Mutating a nanobody against a GNAT family acetyltransferase

The starting design is a 118-residue nanobody (VHH), modelled against the β-strands and neighbouring loops of a GNAT family acetyltransferase from Bacillota.

Target sequence: MEFKEETSRIVLLDEGKEIGEITWSTDGGDGLIVEHTGVDGTYRGQGLAGKLVAEVVAYARRNDKKIIPVCSYAKKEFERTPDYEDVWKK

Starting design: EVQLVESGGGLVQPGGSLTLSCAASGSISSIIYEAWYRQAPGKKRELVAGITSEGGEVYADSVKGRFTISRDNAKNSVYLQMNSLRAEDTAVYYCAVRGKFGHGYDHWGQGTLVTVSS

Residues are numbered sequentially along each chain, without an antibody scheme. In CDR1, I32 rests against target H36, and Y33 against target I33 and E35. In CDR2, T52 and V58 meet target V70, while E54 hydrogen-bonds to target S72. Framework residues Y37 and L47 bond to the backbone of target T26 and D27, respectively.

In CDR3, R98 forms a salt bridge with target E35, and F101 lies along target E18, G20 and E21. Binder G102, H103 and Y105 hydrogen-bond to target R9, E6 and S25, respectively. All structures and effects here are computed by predicting complexes and comparing their interfaces, and none is measured.

1. Y33L is predicted to bind worse than the starting design, which is the running best. Leucine at this CDR1 position still meets target E35 but no longer reaches target I33, and binder F101 loses target E18. A shorter, branched side chain probably covers this part of the sheet less well than a flat ring.

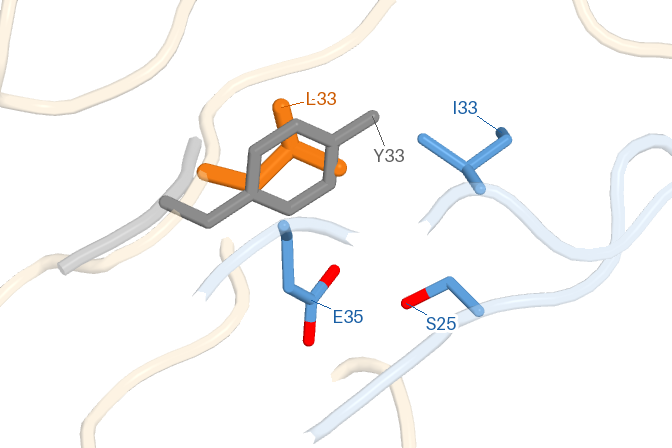
Y33L with target S25, I33 and E35, showing the old side chain in gray, the new one in orange and target residues in blue. In every panel, a dashed line is a polar contact in that particular model; the text goes by what most predictions agree on, which may be fewer bonds.

2. Y33R is predicted to be strongly deleterious. Arginine gives up target I33 for a salt bridge with target E35 and a hydrogen bond to target S25. Its neighbours suffer: binder Y37 loses its bond to target T26, and binder R98 and Y105 lose packing against target E35 and S25. The new polar contacts apparently do not repay that disturbance.

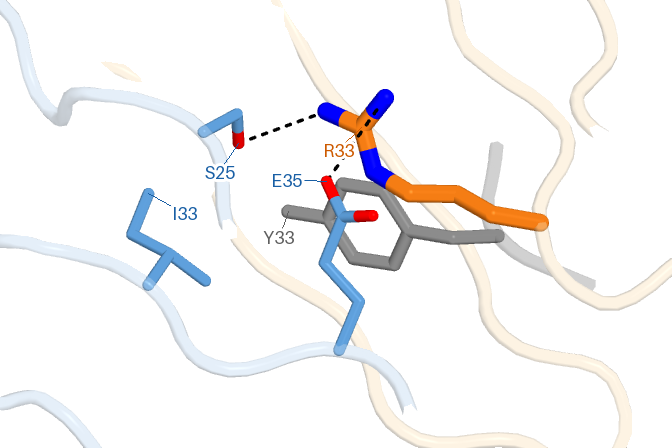
Y33R beside target S25, I33 and E35.

3. E57A with G102Y is predicted to be harmful. Position 57 in CDR2 only grazes target V70 with either side chain. In CDR3, tyrosine loses the backbone hydrogen bond that glycine makes to target R9, and binder F101 slips off target E18. The loop may need glycine's flexibility, though this mutant cannot separate the two mutations.

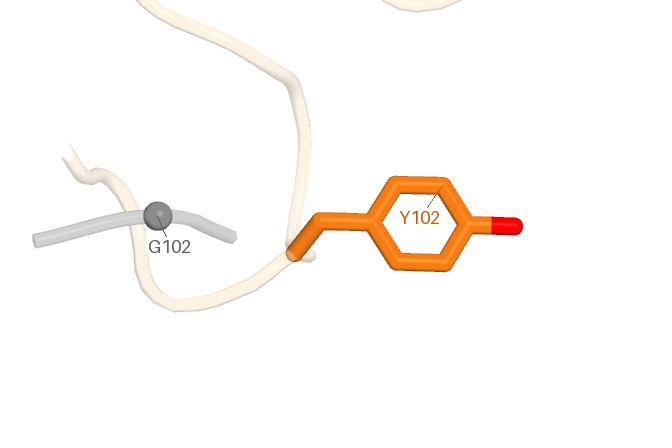
G102Y, with the old binder laid onto the new pose and no target residue near enough to draw.

4. Together, R98S and F101K are predicted to be neutral and are not kept. Serine trades arginine's contacts with target T23, W24 and E35 for a hydrogen bond to target S25. Lysine loses the phenyl ring's packing but preserves the backbone bond to target E21. Neither original CDR3 side chain seems indispensable here, although opposing effects could be cancelling.

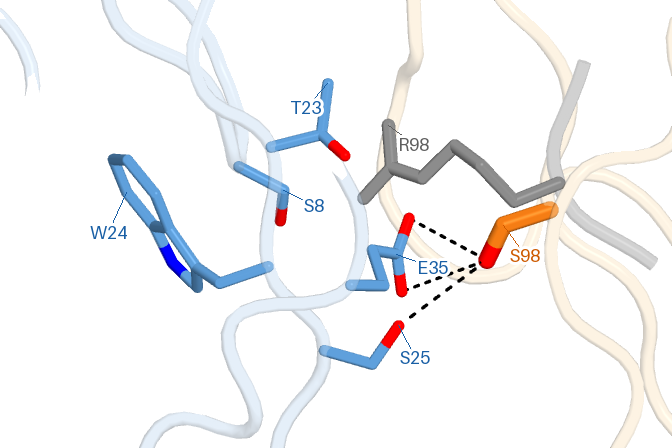
R98S among target S8, T23, W24, S25 and E35.

5. H103Q is predicted to be harmless, with no gain to carry forward. Glutamine retains the hydrogen bond from this CDR3 position to target E6, as an amide readily can. The additional packing of the histidine ring against that glutamate appears to matter little.

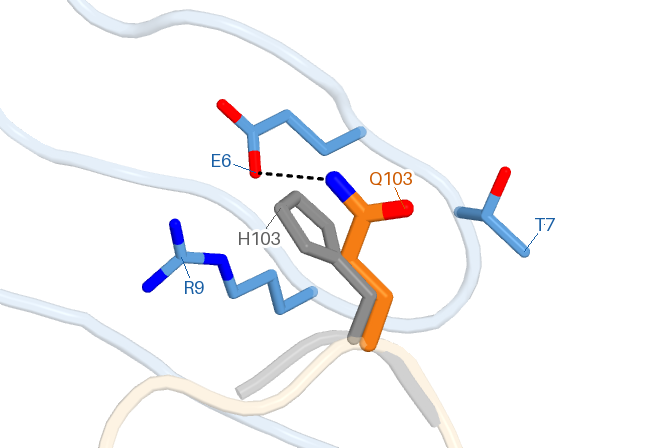
H103Q near target E6, T7 and R9.

6. The Y33Q mutant is predicted to bind far worse. Tyrosine lies against target I33 and E35, but with glutamine the binder cannot be placed reliably, so its contacts are unknown. Taken with leucine and arginine, the result suggests that binder position 33 needs an aromatic ring.

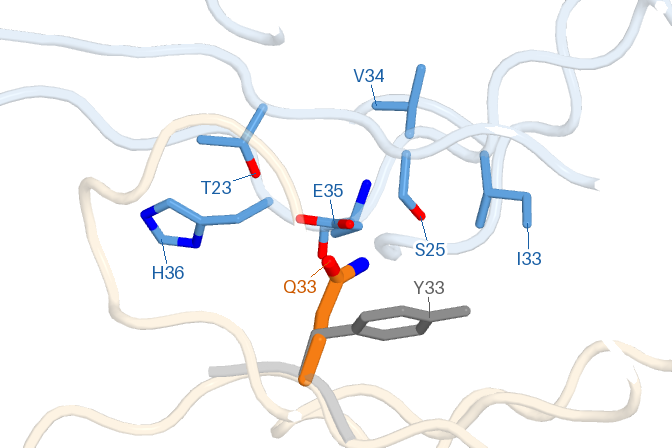
Y33Q laid onto the earlier design's pose, with target residues including I33, E35 and H36.

7. R98Y is predicted to be very harmful. It removes the arginine that lies on target T23, bonds to the backbone of target W24 and pairs with target E35, and no trustworthy pose remains. Since serine is tolerated in mutant 4, a poor fit for the rigid, bulky ring is a likelier cause than lost charge alone.

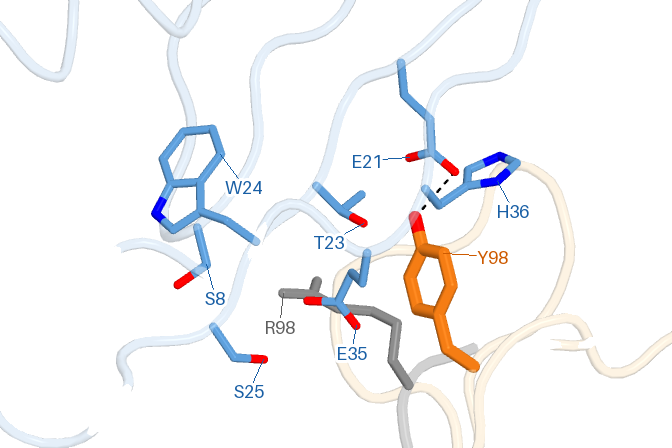
R98Y with target residues including T23, W24, S25 and E35.

8. Y33F with V58Y is predicted to bind far better, and this mutant becomes the running best. Binder F33 keeps target E35 but releases target I33. In CDR2, Y58 replaces valine's contact to target V70 with contacts to target I33 and I68, a hydrophobic pair that plausibly suits a broad ring. Binder I32, T52 and F101 gain packing against target T23, E35 and I19, respectively. In the framework, Y37 loses its bond to target T26, and L47 its packing against target D27 and I33. Neither mutation is tested alone, so the credit belongs to the pair.

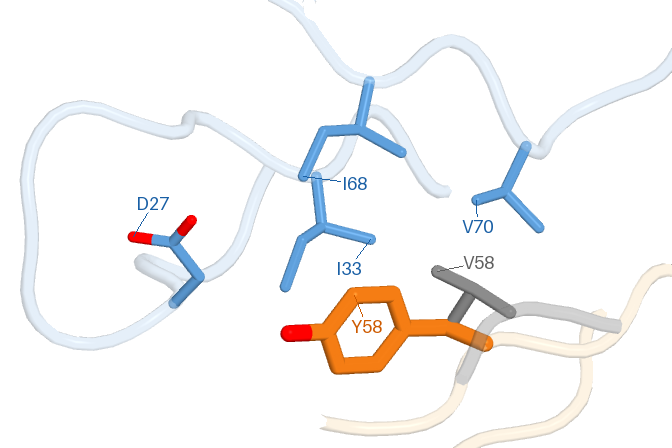
V58Y with target D27, I33, I68 and V70.

9. K100Y combined with G102Y is predicted to be deleterious. Both CDR3 positions are now marginal: residue 100 skims target E21 and H36 before and after, and residue 102 stays only loosely near target R9. Binder F101 loses target I19. Both mutants carrying G102Y erode the packing of F101, which hints at an altered loop shape.

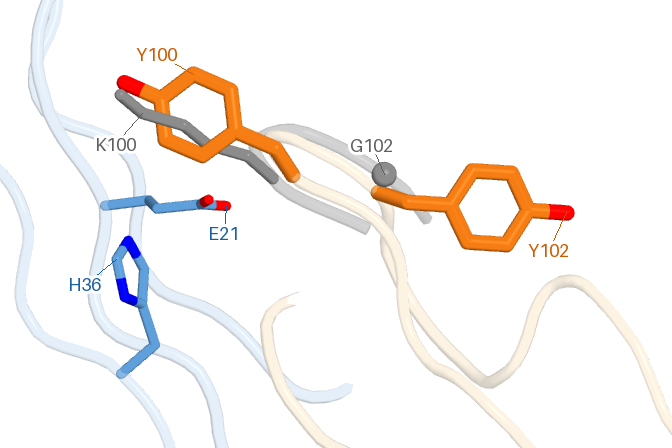
K100Y and G102Y near target E21 and H36.

10. For I32D with E54P, the predicted effect is strongly deleterious. In the running best, binder I32 rests on target T23 and H36, and binder E54 bonds to target S72. The mutant's pose is too uncertain to read. Aspartate brings negative charge toward an already acidic face, while proline removes a hydrogen-bonding side chain and constrains CDR2, so either could be responsible.

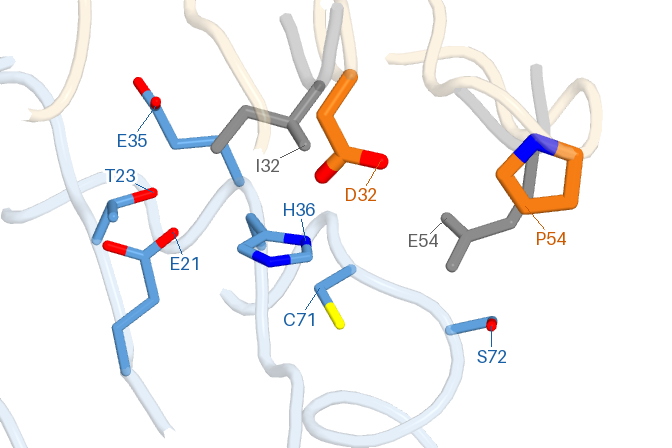
I32D and E54P with target E21, T23, E35, H36, C71 and S72.

11. F101K with G104L leaves predicted binding about the same and is not adopted. Lysine keeps contact with target E18 and the backbone bond to target E21, while losing target I19 and G20. Binder G104 is only faintly in touch with target S8, and leucine finds no lasting partner. The bonds from binder H103 to target E6 and binder Y105 to target S25 also go, at no evident net cost.

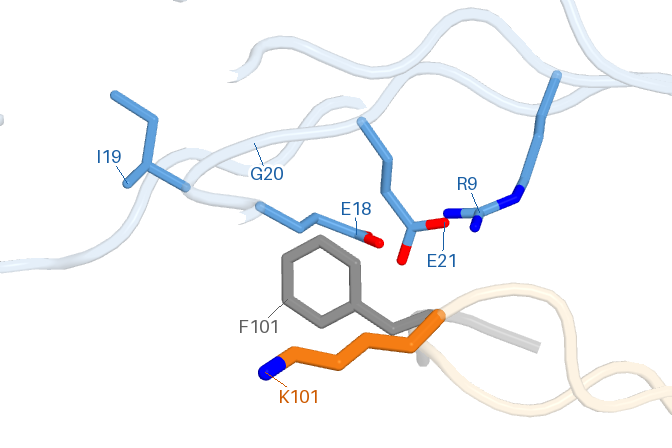
F101K alongside target R9, E18, I19, G20 and E21.

12. I32T plus Y105Q is predicted to be neutral, so the running best stands. Threonine, β-branched like isoleucine, holds on to target H36 but not T23. Glutamine drops the tyrosine's hydrogen bond to target S25, and binder H103 again lets go of target E6. These CDR3 hydrogen bonds look expendable.

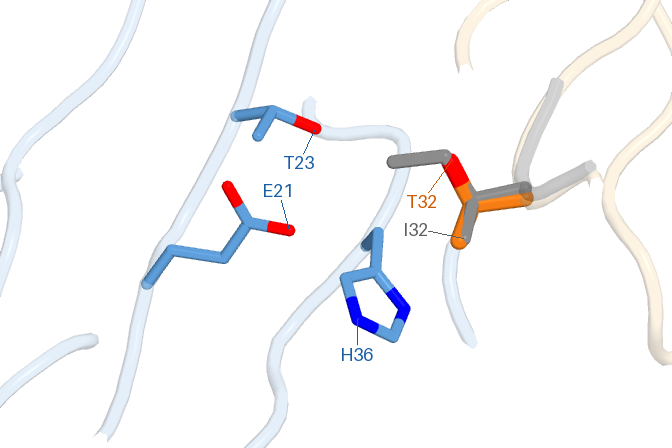
I32T beside target E21, T23 and H36.

13. The mutant with E57R and F101I is predicted to bind far worse. Residue 57 remains at the fringe of target V70. Isoleucine loses the whole stretch from target E18 to E21, including the backbone bond, and binder H103 loses its bond to target E6. Both tolerated F101K mutants keep that backbone bond, making its loss a plausible cause, though the charge reversal at 57 may contribute.

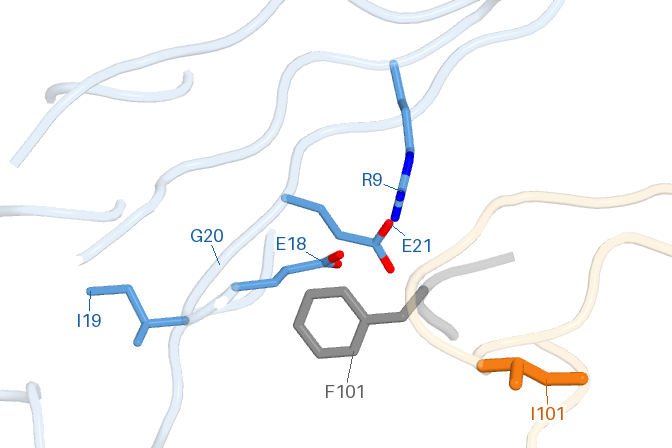
F101I alongside target R9, E18, I19, G20 and E21.

14. R98T with Y105L is predicted to be very harmful. Threonine touches target E35 and bonds to target S25, but lacks arginine's salt bridge and its links to target S8, T23 and W24. Leucine leans on target S25 without tyrosine's hydrogen bond. Framework contacts with target T26 and D27 return, while binder I32, T52 and F101 lose target T23, E35 and E18. This partly reverses the changes of mutant 8 and may explain more than the salt bridge, which mutant 4 does without.

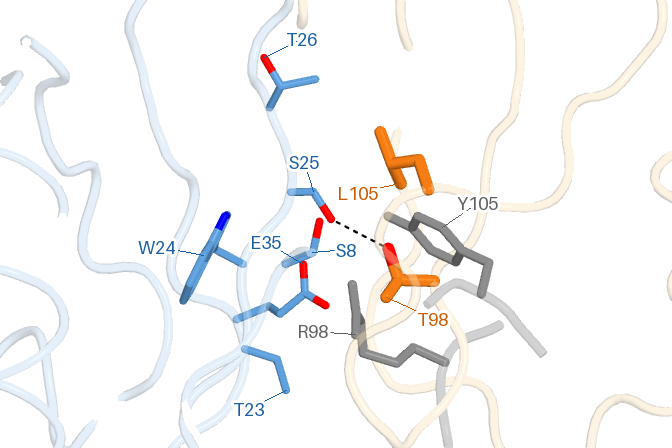
R98T and Y105L with target S8, T23, W24, S25, T26 and E35.

15. T52D and Y58G, both in CDR2, are together predicted to be strongly deleterious. Glycine has no side chain to cover target I33 and I68. Aspartate keeps target V70 but leaves E35, reaching target C71 and the S72 backbone instead. The binder shifts, making new contacts through F33, Y37 and L47, while I32 loses target T23 and R98 its bonds to target S8 and W24. Both the missing ring and repulsion from target E35 are possible causes.

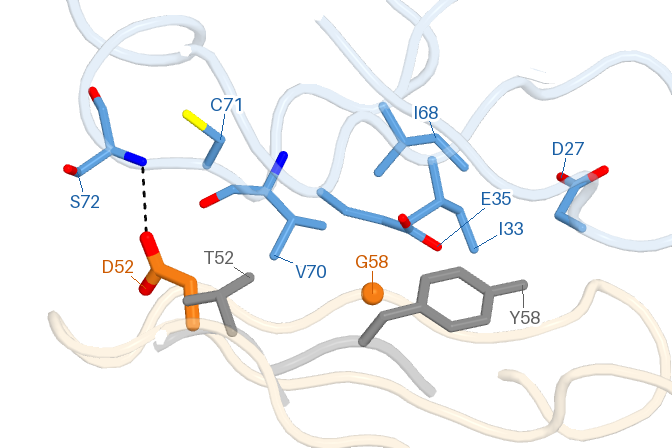
T52D and Y58G with target residues including I33, E35, I68, V70 and S72.

16. R98K is predicted to be beneficial and joins Y33F and V58Y in the running best. Lysine preserves the salt bridge and packing with target E35 and the bond to the target W24 backbone. It gives up target S8 and T23 and gains a hydrogen bond to target S25, while binder H103 loses its bond to target E6. The compact ammonium group may fit among these partners better than arginine's broad guanidinium.

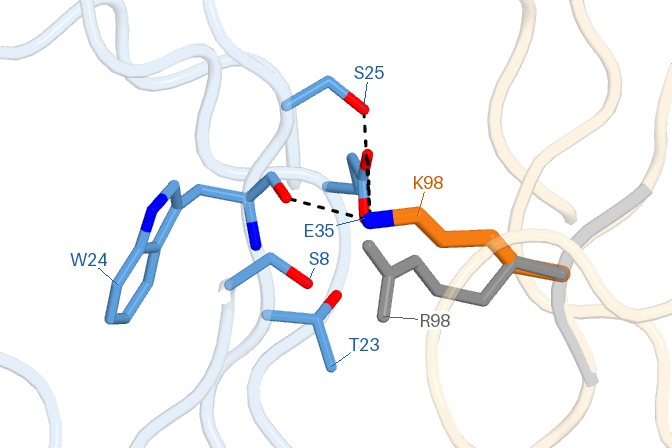
R98K among target S8, T23, W24, S25 and E35.

17. With I32L and Y58S, the nanobody is predicted to bind far worse. The original side chains cover target T23 and H36, and target I33 and I68, respectively, and the mutant has no dependable pose to compare. As in mutant 15, shrinking Y58 accompanies a large loss, but a role for the leucine cannot be excluded.

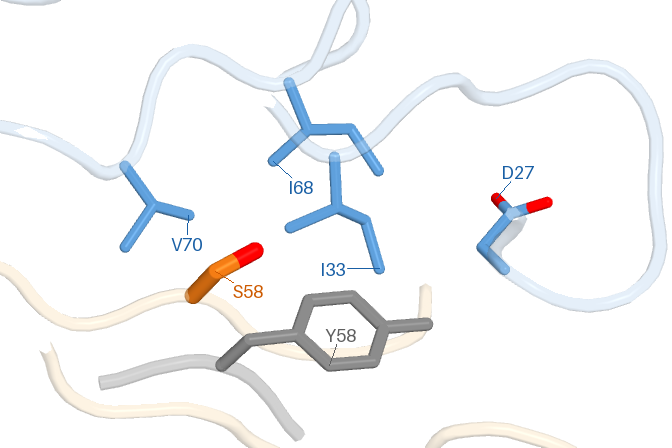
Y58S with target D27, I33, I68 and V70.

18. H103G is predicted to be neutral and is not carried forward. In the running best, this CDR3 histidine merely brushes target E6 and R9, and glycine makes no persistent contact. Together with H103Q, this suggests that the side chain contributes little.

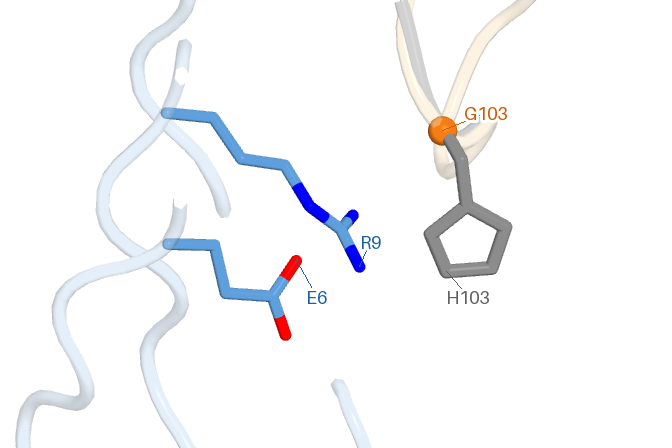
H103G near target E6 and R9.

19. K100P is predicted to be harmless but no help, leaving the running best unchanged. Lysine only grazes target E21 and H36, and proline only E21. CDR3 apparently tolerates both the lost charge and a stiffer backbone at this point.

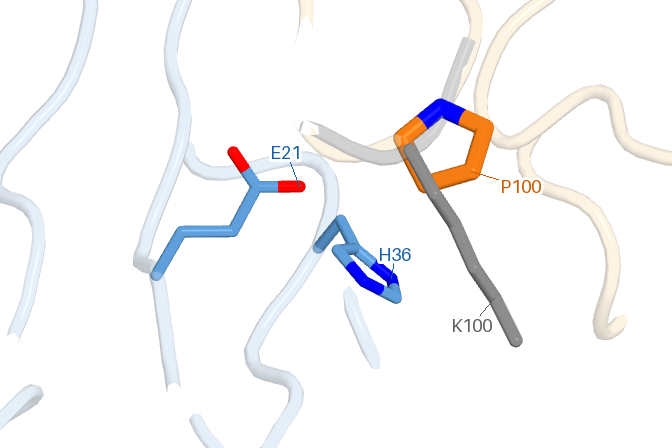
K100P near target E21 and H36.

The best design overall is mutant 16, which carries Y33F, V58Y and R98K. It is predicted to bind far better than the starting design, and its interface is modelled with confidence.

Final design: EVQLVESGGGLVQPGGSLTLSCAASGSISSIIFEAWYRQAPGKKRELVAGITSEGGEYYADSVKGRFTISRDNAKNSVYLQMNSLRAEDTAVYYCAVKGKFGHGYDHWGQGTLVTVSS

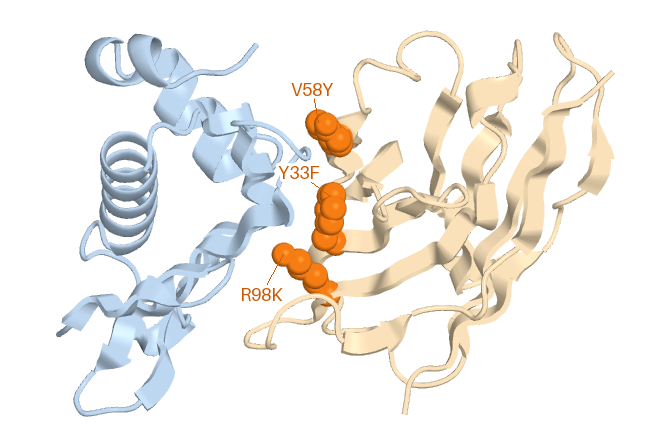
The final complex, with the target in pale blue, the binder in pale orange and the side chains from Y33F, V58Y and R98K as orange spheres.

The predictions favor a binder that surrounds target E35 and covers the hydrophobic pair of target I33 and I68. They favor aromatic side chains at binder positions 33 and 58, best seen as phenylalanine and tyrosine together. At binder position 98 they favor lysine, which pairs with target E35 while bonding to target W24 and S25. Charge complementarity depends on placement, since arginine at binder position 33 reaches the same glutamate and is predicted to be very harmful.

Around this core, the favored design keeps binder I32 against target T23 and H36, T52 against target E35 and V70, and E54 bonded to target S72. Binder position 101 appears to need a residue that preserves the backbone bond to target E21, as phenylalanine and lysine do. Binder positions 100 and 103 accept the single changes tried, and T32, L104 and Q105 are tolerated within double mutants.

The predictions argue against non-aromatic residues at binder position 33 and tyrosine at 98. With less certainty, because the evidence comes from paired mutations, they also disfavor small residues at 58, aspartate at 32 or 52, proline at 54, tyrosine in place of G102, E57R with F101I, and R98T with Y105L.